The target is an ester cyclase from Sorangium, with the sequence: MSTHDLKSLYREYVEAVWHRRNVAAADDYFTDDVVDHAAPPQQGPGLAGLKATFAMFLEAFPDFHITIEDLIAEGDKLVARVSFTGTHRGAYHGIPATNRAIASGGTHIVRYVGKKVAEHWAHSDDLRTRQQLGLLPAPGQ

The starting binder is a nanobody, numbered sequentially rather than by an antibody scheme: DVQLVESGGGLVQPGGSLRLSCAASESTFVDGMDAWYRQGPGEQRELVAVILPKGRKIYADSVKGRFTISRDNAKNMVYLLMSNLRPEDTAVYYCNRDFLSPWGQGTQVTVSS

In silico complex, binder last:
Amino acid sequence: MSTHDLKSLYREYVEAVWHRRNVAAADDYFTDDVVDHAAPPQQGPGLAGLKATFAMFLEAFPDFHITIEDLIAEGDKLVARVSFTGTHRGAYHGIPATNRAIASGGTHIVRYVGKKVAEHWAHSDDLRTRQQLGLLPAPGQ
Amino acid sequence: DVQLVESGGGLVQPGGSLRLSCAASESTFVDGMDAWYRQGPGEQRELVAVILPKGRKIYADSVKGRFTISRDNAKNMVYLLMSNLRPEDTAVYYCNRDFLSPWGQGTQVTVSS
């Protein structure tokens, strides 16, 4: 699988699942036994849990949008540097809607097996996001 | 923290049905995401079914078409209706809220042929 192919697959996944808001499309981009190291501790491995987390996030942020800033591929791994925007309109992990906007970013690392993601890591600016939602004080406060 | 208590397990023959119940100690999670997990002997705990705040349901492939998750917000209860049970469904079943709540004692389901 070429690096160009991995980059194309990742772009397709973002469009299909996140921009078209179609959680079922994840079946085409992830293995059934996918391991998500960024998942909530008790979610556990497997595509069903990943899809539940995607669905909850999409319900919470109905206008969520991802911009891919960089894609880097080597071997069977792809790294995506992304930015994202959205408005918090629904419950998310027990946090009621704040109706506040977010604009933040992160880096995702995925490992491919064939055309499907088998493993995922993420490092996002969660502090910035929580500050934007009013859940934590902004810097200097 | 929400305390969750599982019940409704038992011994059943293959092809049989059971309904599991999950009671929450507080009614403050009206907008929560609720999940059922199971753990077979010597196995890791695995996700079985999820019901999202707006009612969307997601199932593991191994139980699709046989299990149904549902929720009664007025009673603060989550259910798992299991039909056409198989020996491989034998496990301790647990519920969880938002993938974050503490694990309860679980309820044993045994499907014996």

All structures and binding changes described here are computational predictions, not measurements.

## Mutant 1: L52M

Leu52, in the binder's CDR2, rests against the target's helical residues Ala55, Met56 and Glu59. The L52M mutant is predicted to bind less tightly than the starting design, which remains the reference. Methionine keeps the same partners, but binder Tyr37 loses target Gln43, and binder Phe99 exchanges target Ala52 for Gln42. The cost may therefore arise away from the mutation.

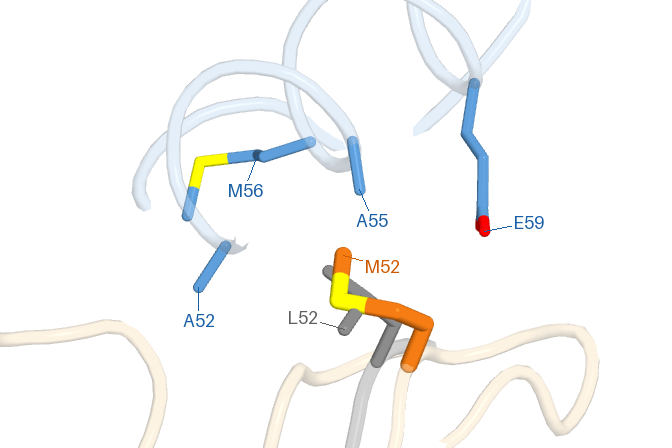
L52M beside target Ala52, Ala55, Met56 and Glu59, with the old side chain in gray, the new in orange and target residues in blue. In every panel, a dashed line is a polar contact in that particular model; the description keeps to bonds found in a majority of the models.

## Mutant 2: K54S, D98N, L100E

In CDR2, Lys54 lies against target Glu59 and makes a backbone hydrogen bond to it. In CDR3, Asp98 and Leu100 both touch target His93, Asp98 adding a backbone hydrogen bond. Together, K54S, D98N and L100E give essentially no change in predicted binding and are not kept. Ser54 hydrogen-bonds to target Glu59, Asn98 touches His93 without the backbone bond, and Glu100 only grazes the target. Gains and losses may cancel.

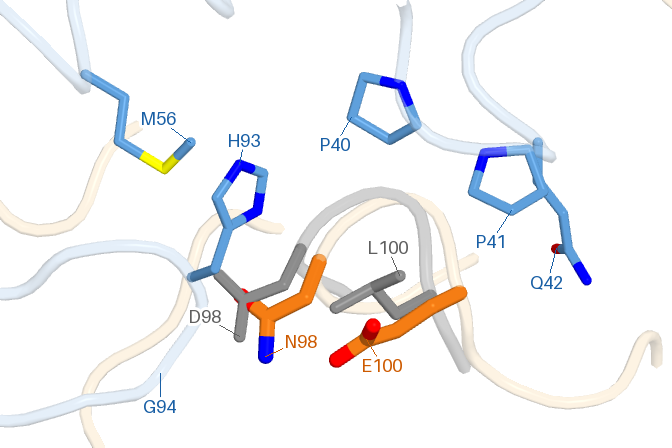
D98N and L100E near target Pro40, Gln42, His93 and Gly94.

## Mutant 3: D31L

Asp31, in CDR1, contacts Ala91 in a target loop. D31L yields a far looser binder than the reference in the prediction and is discarded. The complex cannot be placed reliably, so no contacts explain the loss.

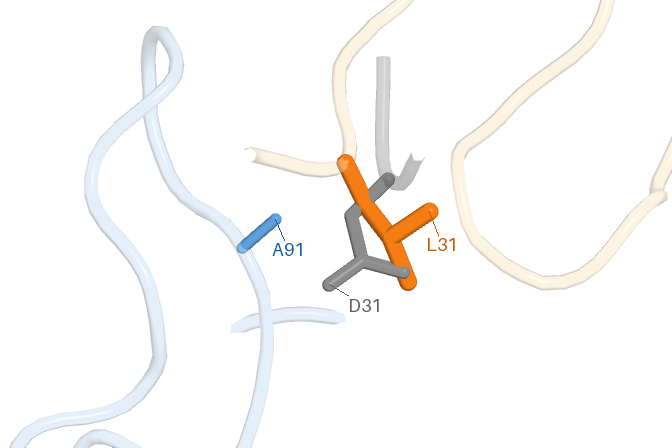
D31L beside target Ala91.

## Mutant 4: F99A

Phe99, in CDR3, lies against target Pro40, Gln43 and Ala52. Under F99A, the interaction is expected to be strongly disfavoured, and phenylalanine stays. No dependable binding geometry emerges, but a methyl group plausibly leaves empty much of the space the ring filled.

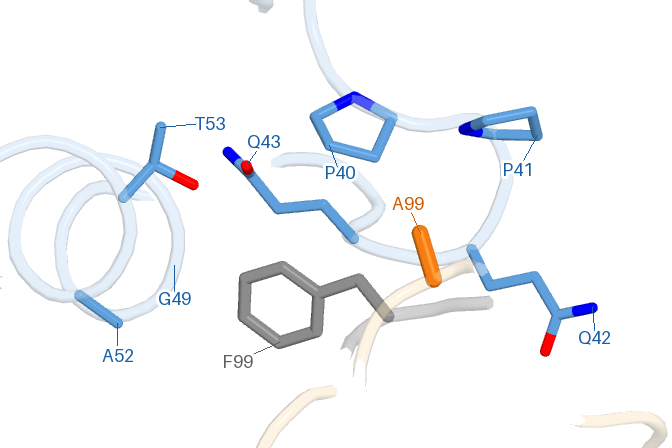
F99A, superimposed on the reference pose, among target residues including Pro40, Gln42, Gln43 and Ala52.

## Mutant 5: K54S, R56L, D98N

Binder Lys54 and Asp98 engage target Glu59 and His93, respectively, while Arg56 in CDR2 touches target Val23. In silico, K54S, R56L and D98N together should raise affinity, and this mutant becomes the reference.

Ser54 makes both side-chain and backbone hydrogen bonds to target Glu59. Asn98 keeps the backbone bond to target His93 and also reaches Gly94, whereas Leu56 only brushes target Ala55 and Glu59. Binder Phe99 gains target Gln42 and Met56, although binder Tyr37 and Asn96 lose hydrogen bonds. Compact, neutral polar groups may suit positions 54 and 98, but the same pair brought no gain alongside L100E, so no single mutation can be credited.

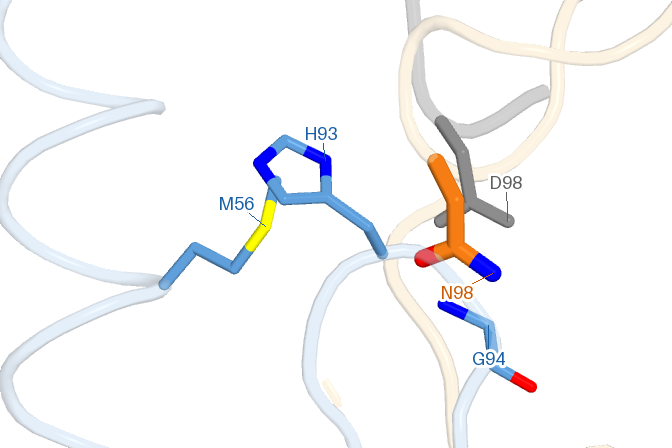
D98N beside target Met56, His93 and Gly94.

## Mutant 6: I58L

Ile58, in CDR2, sits on the target helix at Ala48, Lys51 and Ala52. The I58L mutant is predicted to bind less tightly than the reference and is set aside. Leucine makes only glancing contact with target Lys51, Ala52 and Ala55, suggesting that isoleucine's branch near the backbone fits this surface better. Binder Asp61 and Lys64 move away from like charges on the target, apparently without compensating.

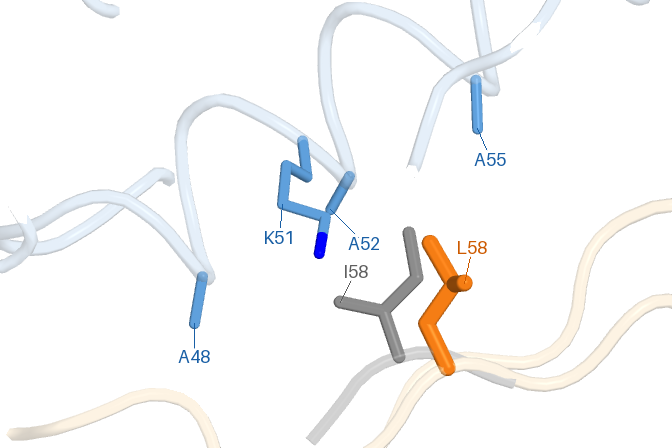
I58L against target Ala48, Lys51, Ala52 and Ala55.

## Mutant 7: L52I, I58F, F99N

Binder Leu52 and Ile58 cover the target helix between Ala48 and Glu59, and Phe99 now contacts target Pro40, Gln42, Gln43, Thr53 and Met56. Combining L52I, I58F and F99N gives a large regression in computed binding, so the reference stands.

The binder shifts on the target. Ile52 and Phe58 still meet the helix, and Asn99 hydrogen-bonds to the backbone of target Pro41 and Gln43, but most of the former ring's packing disappears, as does Ser54's backbone bond. Losing the ring is a plausible cause given F99A, though the other mutations may contribute.

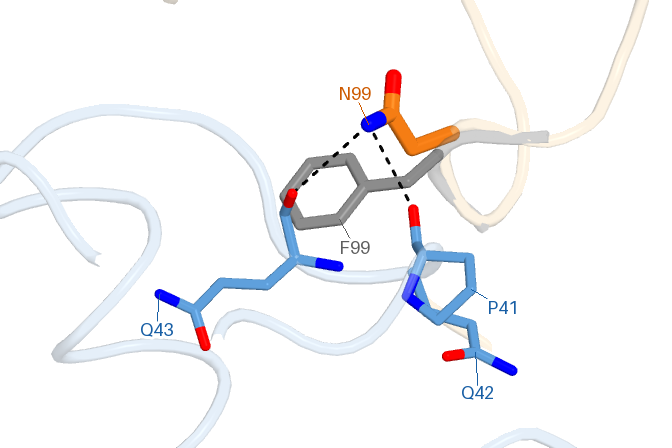
F99N near target Pro41, Gln42 and Gln43, with the reference binder superimposed on the new pose.

## Mutant 8: D31Q, Y59Q

Asp31 now only skims target Ala91, as Tyr59 in CDR2 does target Ala48. With D31Q and Y59Q, the modelled binder is about as tight as the reference, and neither mutation is retained. Both glutamines remain peripheral, which probably explains their lack of effect, although binder Asn96 regains a hydrogen bond to target Gln42.

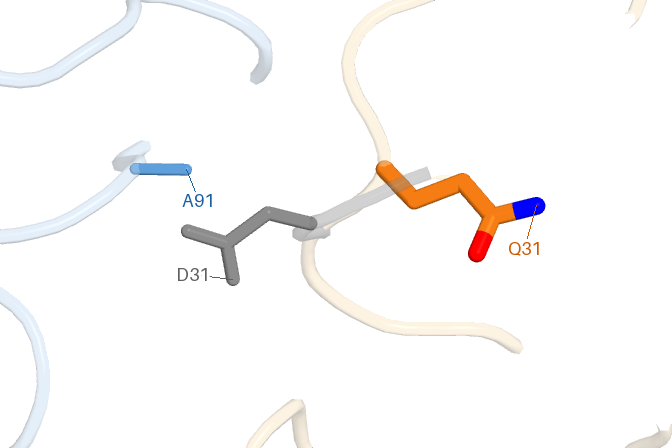
D31Q beside target Ala91.

## Mutant 9: L52M

In the present reference, Leu52 still contacts target Ala55, Met56 and Glu59. Under L52M, the interaction is predicted to be favoured, and the mutant becomes the reference. Met52 keeps those partners, while nearby binder Leu56 now settles against target Val23. The same mutation was detrimental in the starting design, so the flexible methionine may help only with suitable neighbours, perhaps Ser54 and Leu56.

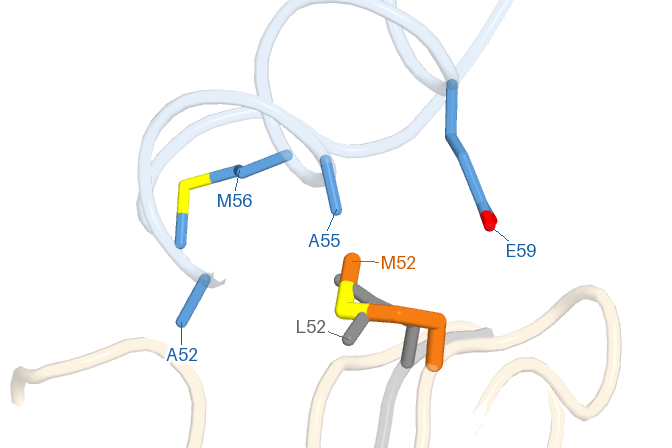
L52M against target Ala52, Ala55, Met56 and Glu59.

## Mutant 10: L56N, F99Y

Binder Leu56 touches target Val23, and Phe99 lies among target Pro40, Gln42, Gln43, Thr53 and Met56. By computation, L56N with F99Y should lower affinity sharply, and both are dropped. There is no trustworthy structure to inspect. A polar amide may suit the valine poorly, or the added hydroxyl may disturb the ring's fit, but the effects cannot be separated.

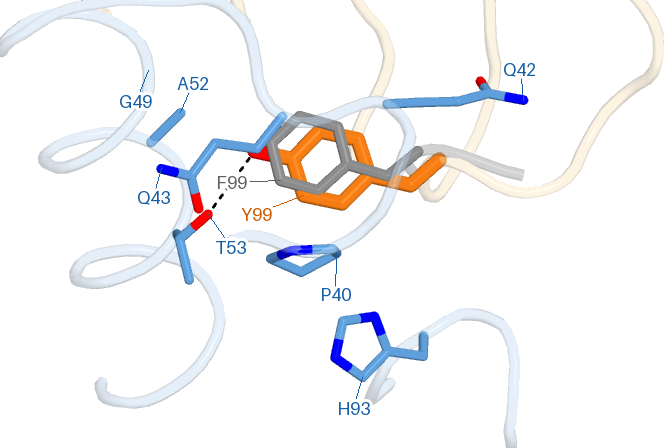
F99Y among target residues including Pro40, Gln42, Gln43 and Thr53.

## Mutant 11: D31L

Binder Asp31 remains in marginal contact with target Ala91. The D31L mutant is predicted to bind about as tightly as the reference and is not adopted. Leucine is equally peripheral, so its severe effect in the starting design seems to depend on that background.

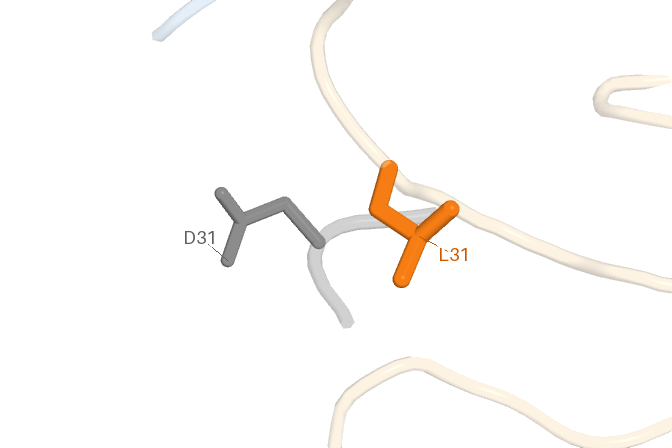
D31L, with no target residue near enough to be drawn.

## Mutant 12: P53H

Pro53, in CDR2, lies just within reach of target Glu59. P53H brings no appreciable change in predicted binding, and proline stays. Histidine engages the glutamate no more closely, suggesting that this side chain contributes little despite lying between two interface residues.

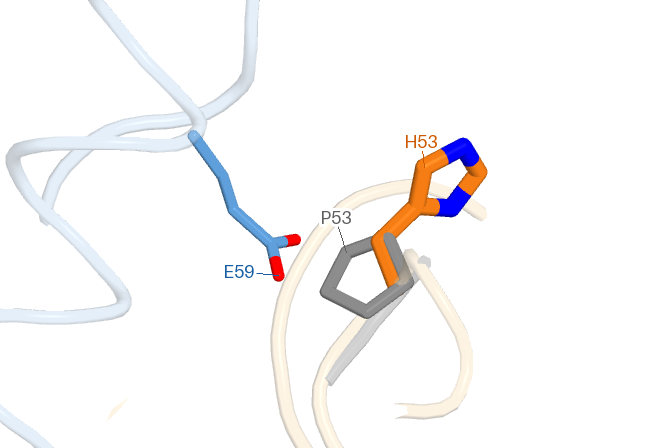
P53H beside target Glu59.

## Mutant 13: M52L, S101G

Binder Met52 rests on target Ala55, Met56 and Glu59, while Ser101 in CDR3 lightly touches target Gln42. M52L with S101G produces a far looser binder in the prediction, leaving the reference unchanged. Leu52 keeps the same partners and Gly101 makes a backbone hydrogen bond to target Gln42, so the contacts do not explain the loss. Undoing the earlier gain from methionine probably contributes, and glycine may make CDR3 too flexible.

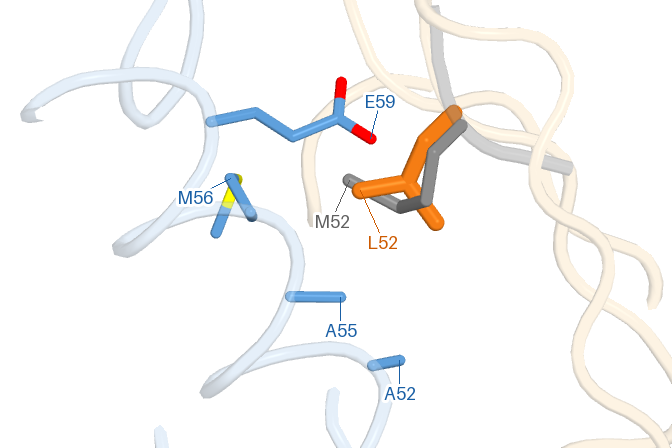
M52L against target Ala52, Ala55, Met56 and Glu59.

## Mutant 14: D31L, L100E

Binder Asp31 grazes target Ala91, while Leu100 contacts target His93 and makes a backbone hydrogen bond to Gln42. Under D31L and L100E, the interaction is expected to be favoured, and this mutant becomes the reference.

Leu31 remains marginal. Glu100 both lies against target His93 and hydrogen-bonds to it, and binder Phe99 gains contact with that histidine and a backbone bond to target Gln42. A carboxylate can accept a hydrogen bond from histidine, as leucine's side chain cannot. Since D31L alone was neutral on the same reference, L100E is the likely source of the gain, though it may need this background, having brought no net benefit in mutant 2.

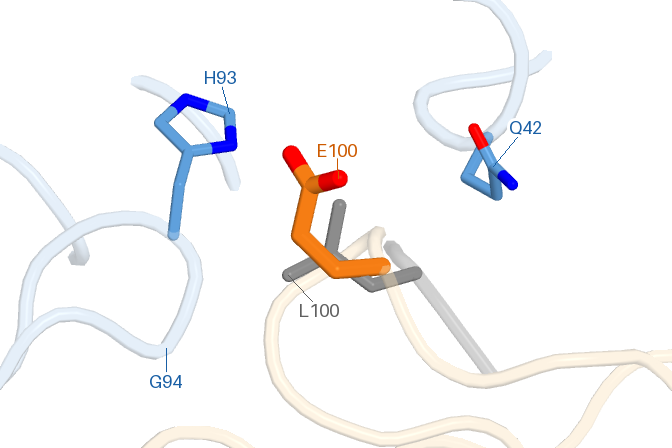
L100E beside target Gln42, His93 and Gly94.

## Mutant 15: L31Y, I58L, F99Y

Binder Leu31 skims target Ala91, Ile58 contacts target Ala48, Lys51 and Ala52, and Phe99 bridges the target regions around Gln42, Thr53 and His93. In silico, L31Y, I58L and F99Y together should lower affinity, and none is kept. Tyr31 stays peripheral, and Tyr99 retains most of the ring's contacts while adding hydrogen bonds to target Thr53. Leu58 loses target Ala48 and Ala52 and reaches Val23, which binder Leu56 no longer touches. I58L was detrimental alone and may account for part of this loss.

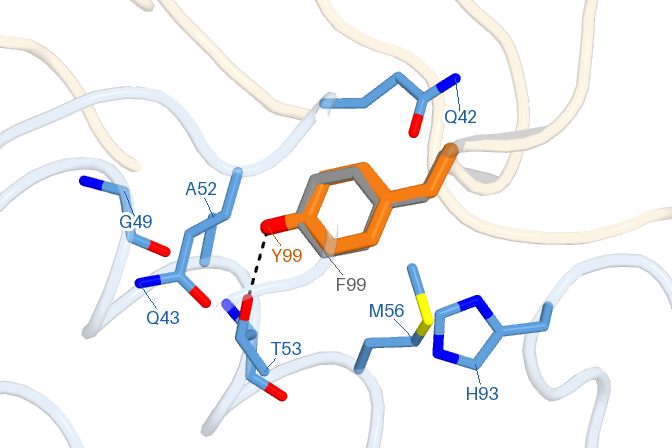
F99Y among target residues including Gln42, Thr53, Met56 and His93.

## The resulting design

The best design is mutant 14, which carries D31L, L52M, K54S, R56L, D98N and L100E and is predicted to bind far more tightly than the starting nanobody: DVQLVESGGGLVQPGGSLRLSCAASESTFVLGMDAWYRQGPGEQRELVAVIMPSGLKIYADSVKGRFTISRDNAKNMVYLLMSNLRPEDTAVYYCNRNFESPWGQGTQVTVSS

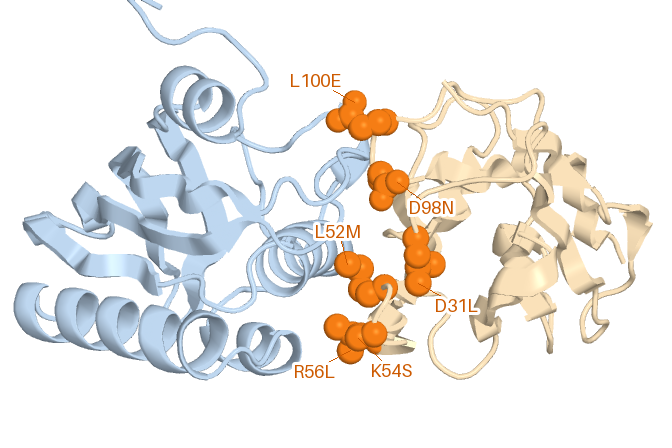
The whole final complex, with the target in pale blue, the binder in pale orange and side chains that differ from the start as orange spheres.

The predictions favour a binder that covers the target's Ala48 to Glu59 helical surface with hydrophobic side chains and places hydrogen-bonding groups around them. In CDR2, this means isoleucine at 58 and methionine at 52, the latter only in a background containing Ser54, Leu56 and Asn98. There, the small hydroxyl side chain at 54 bonds to target Glu59, and leucine at 56 meets target Val23. In CDR3, they favour phenylalanine at 99, flanked by Asn98 and Glu100 against target His93. Framework Tyr37 and Trp103 contact target Gln42 but were not varied.

The predictions argue against shrinking position 99 or placing leucine at 58. Asparagine or tyrosine at 99, asparagine at 56 and glycine at 101 also warrant caution, although each was tested only in combination. Positions 31, 53 and 59 appear to offer little direct contact. Because L52M and D31L both behave differently across backgrounds, a mutation rejected once can merit another test after the interface has changed.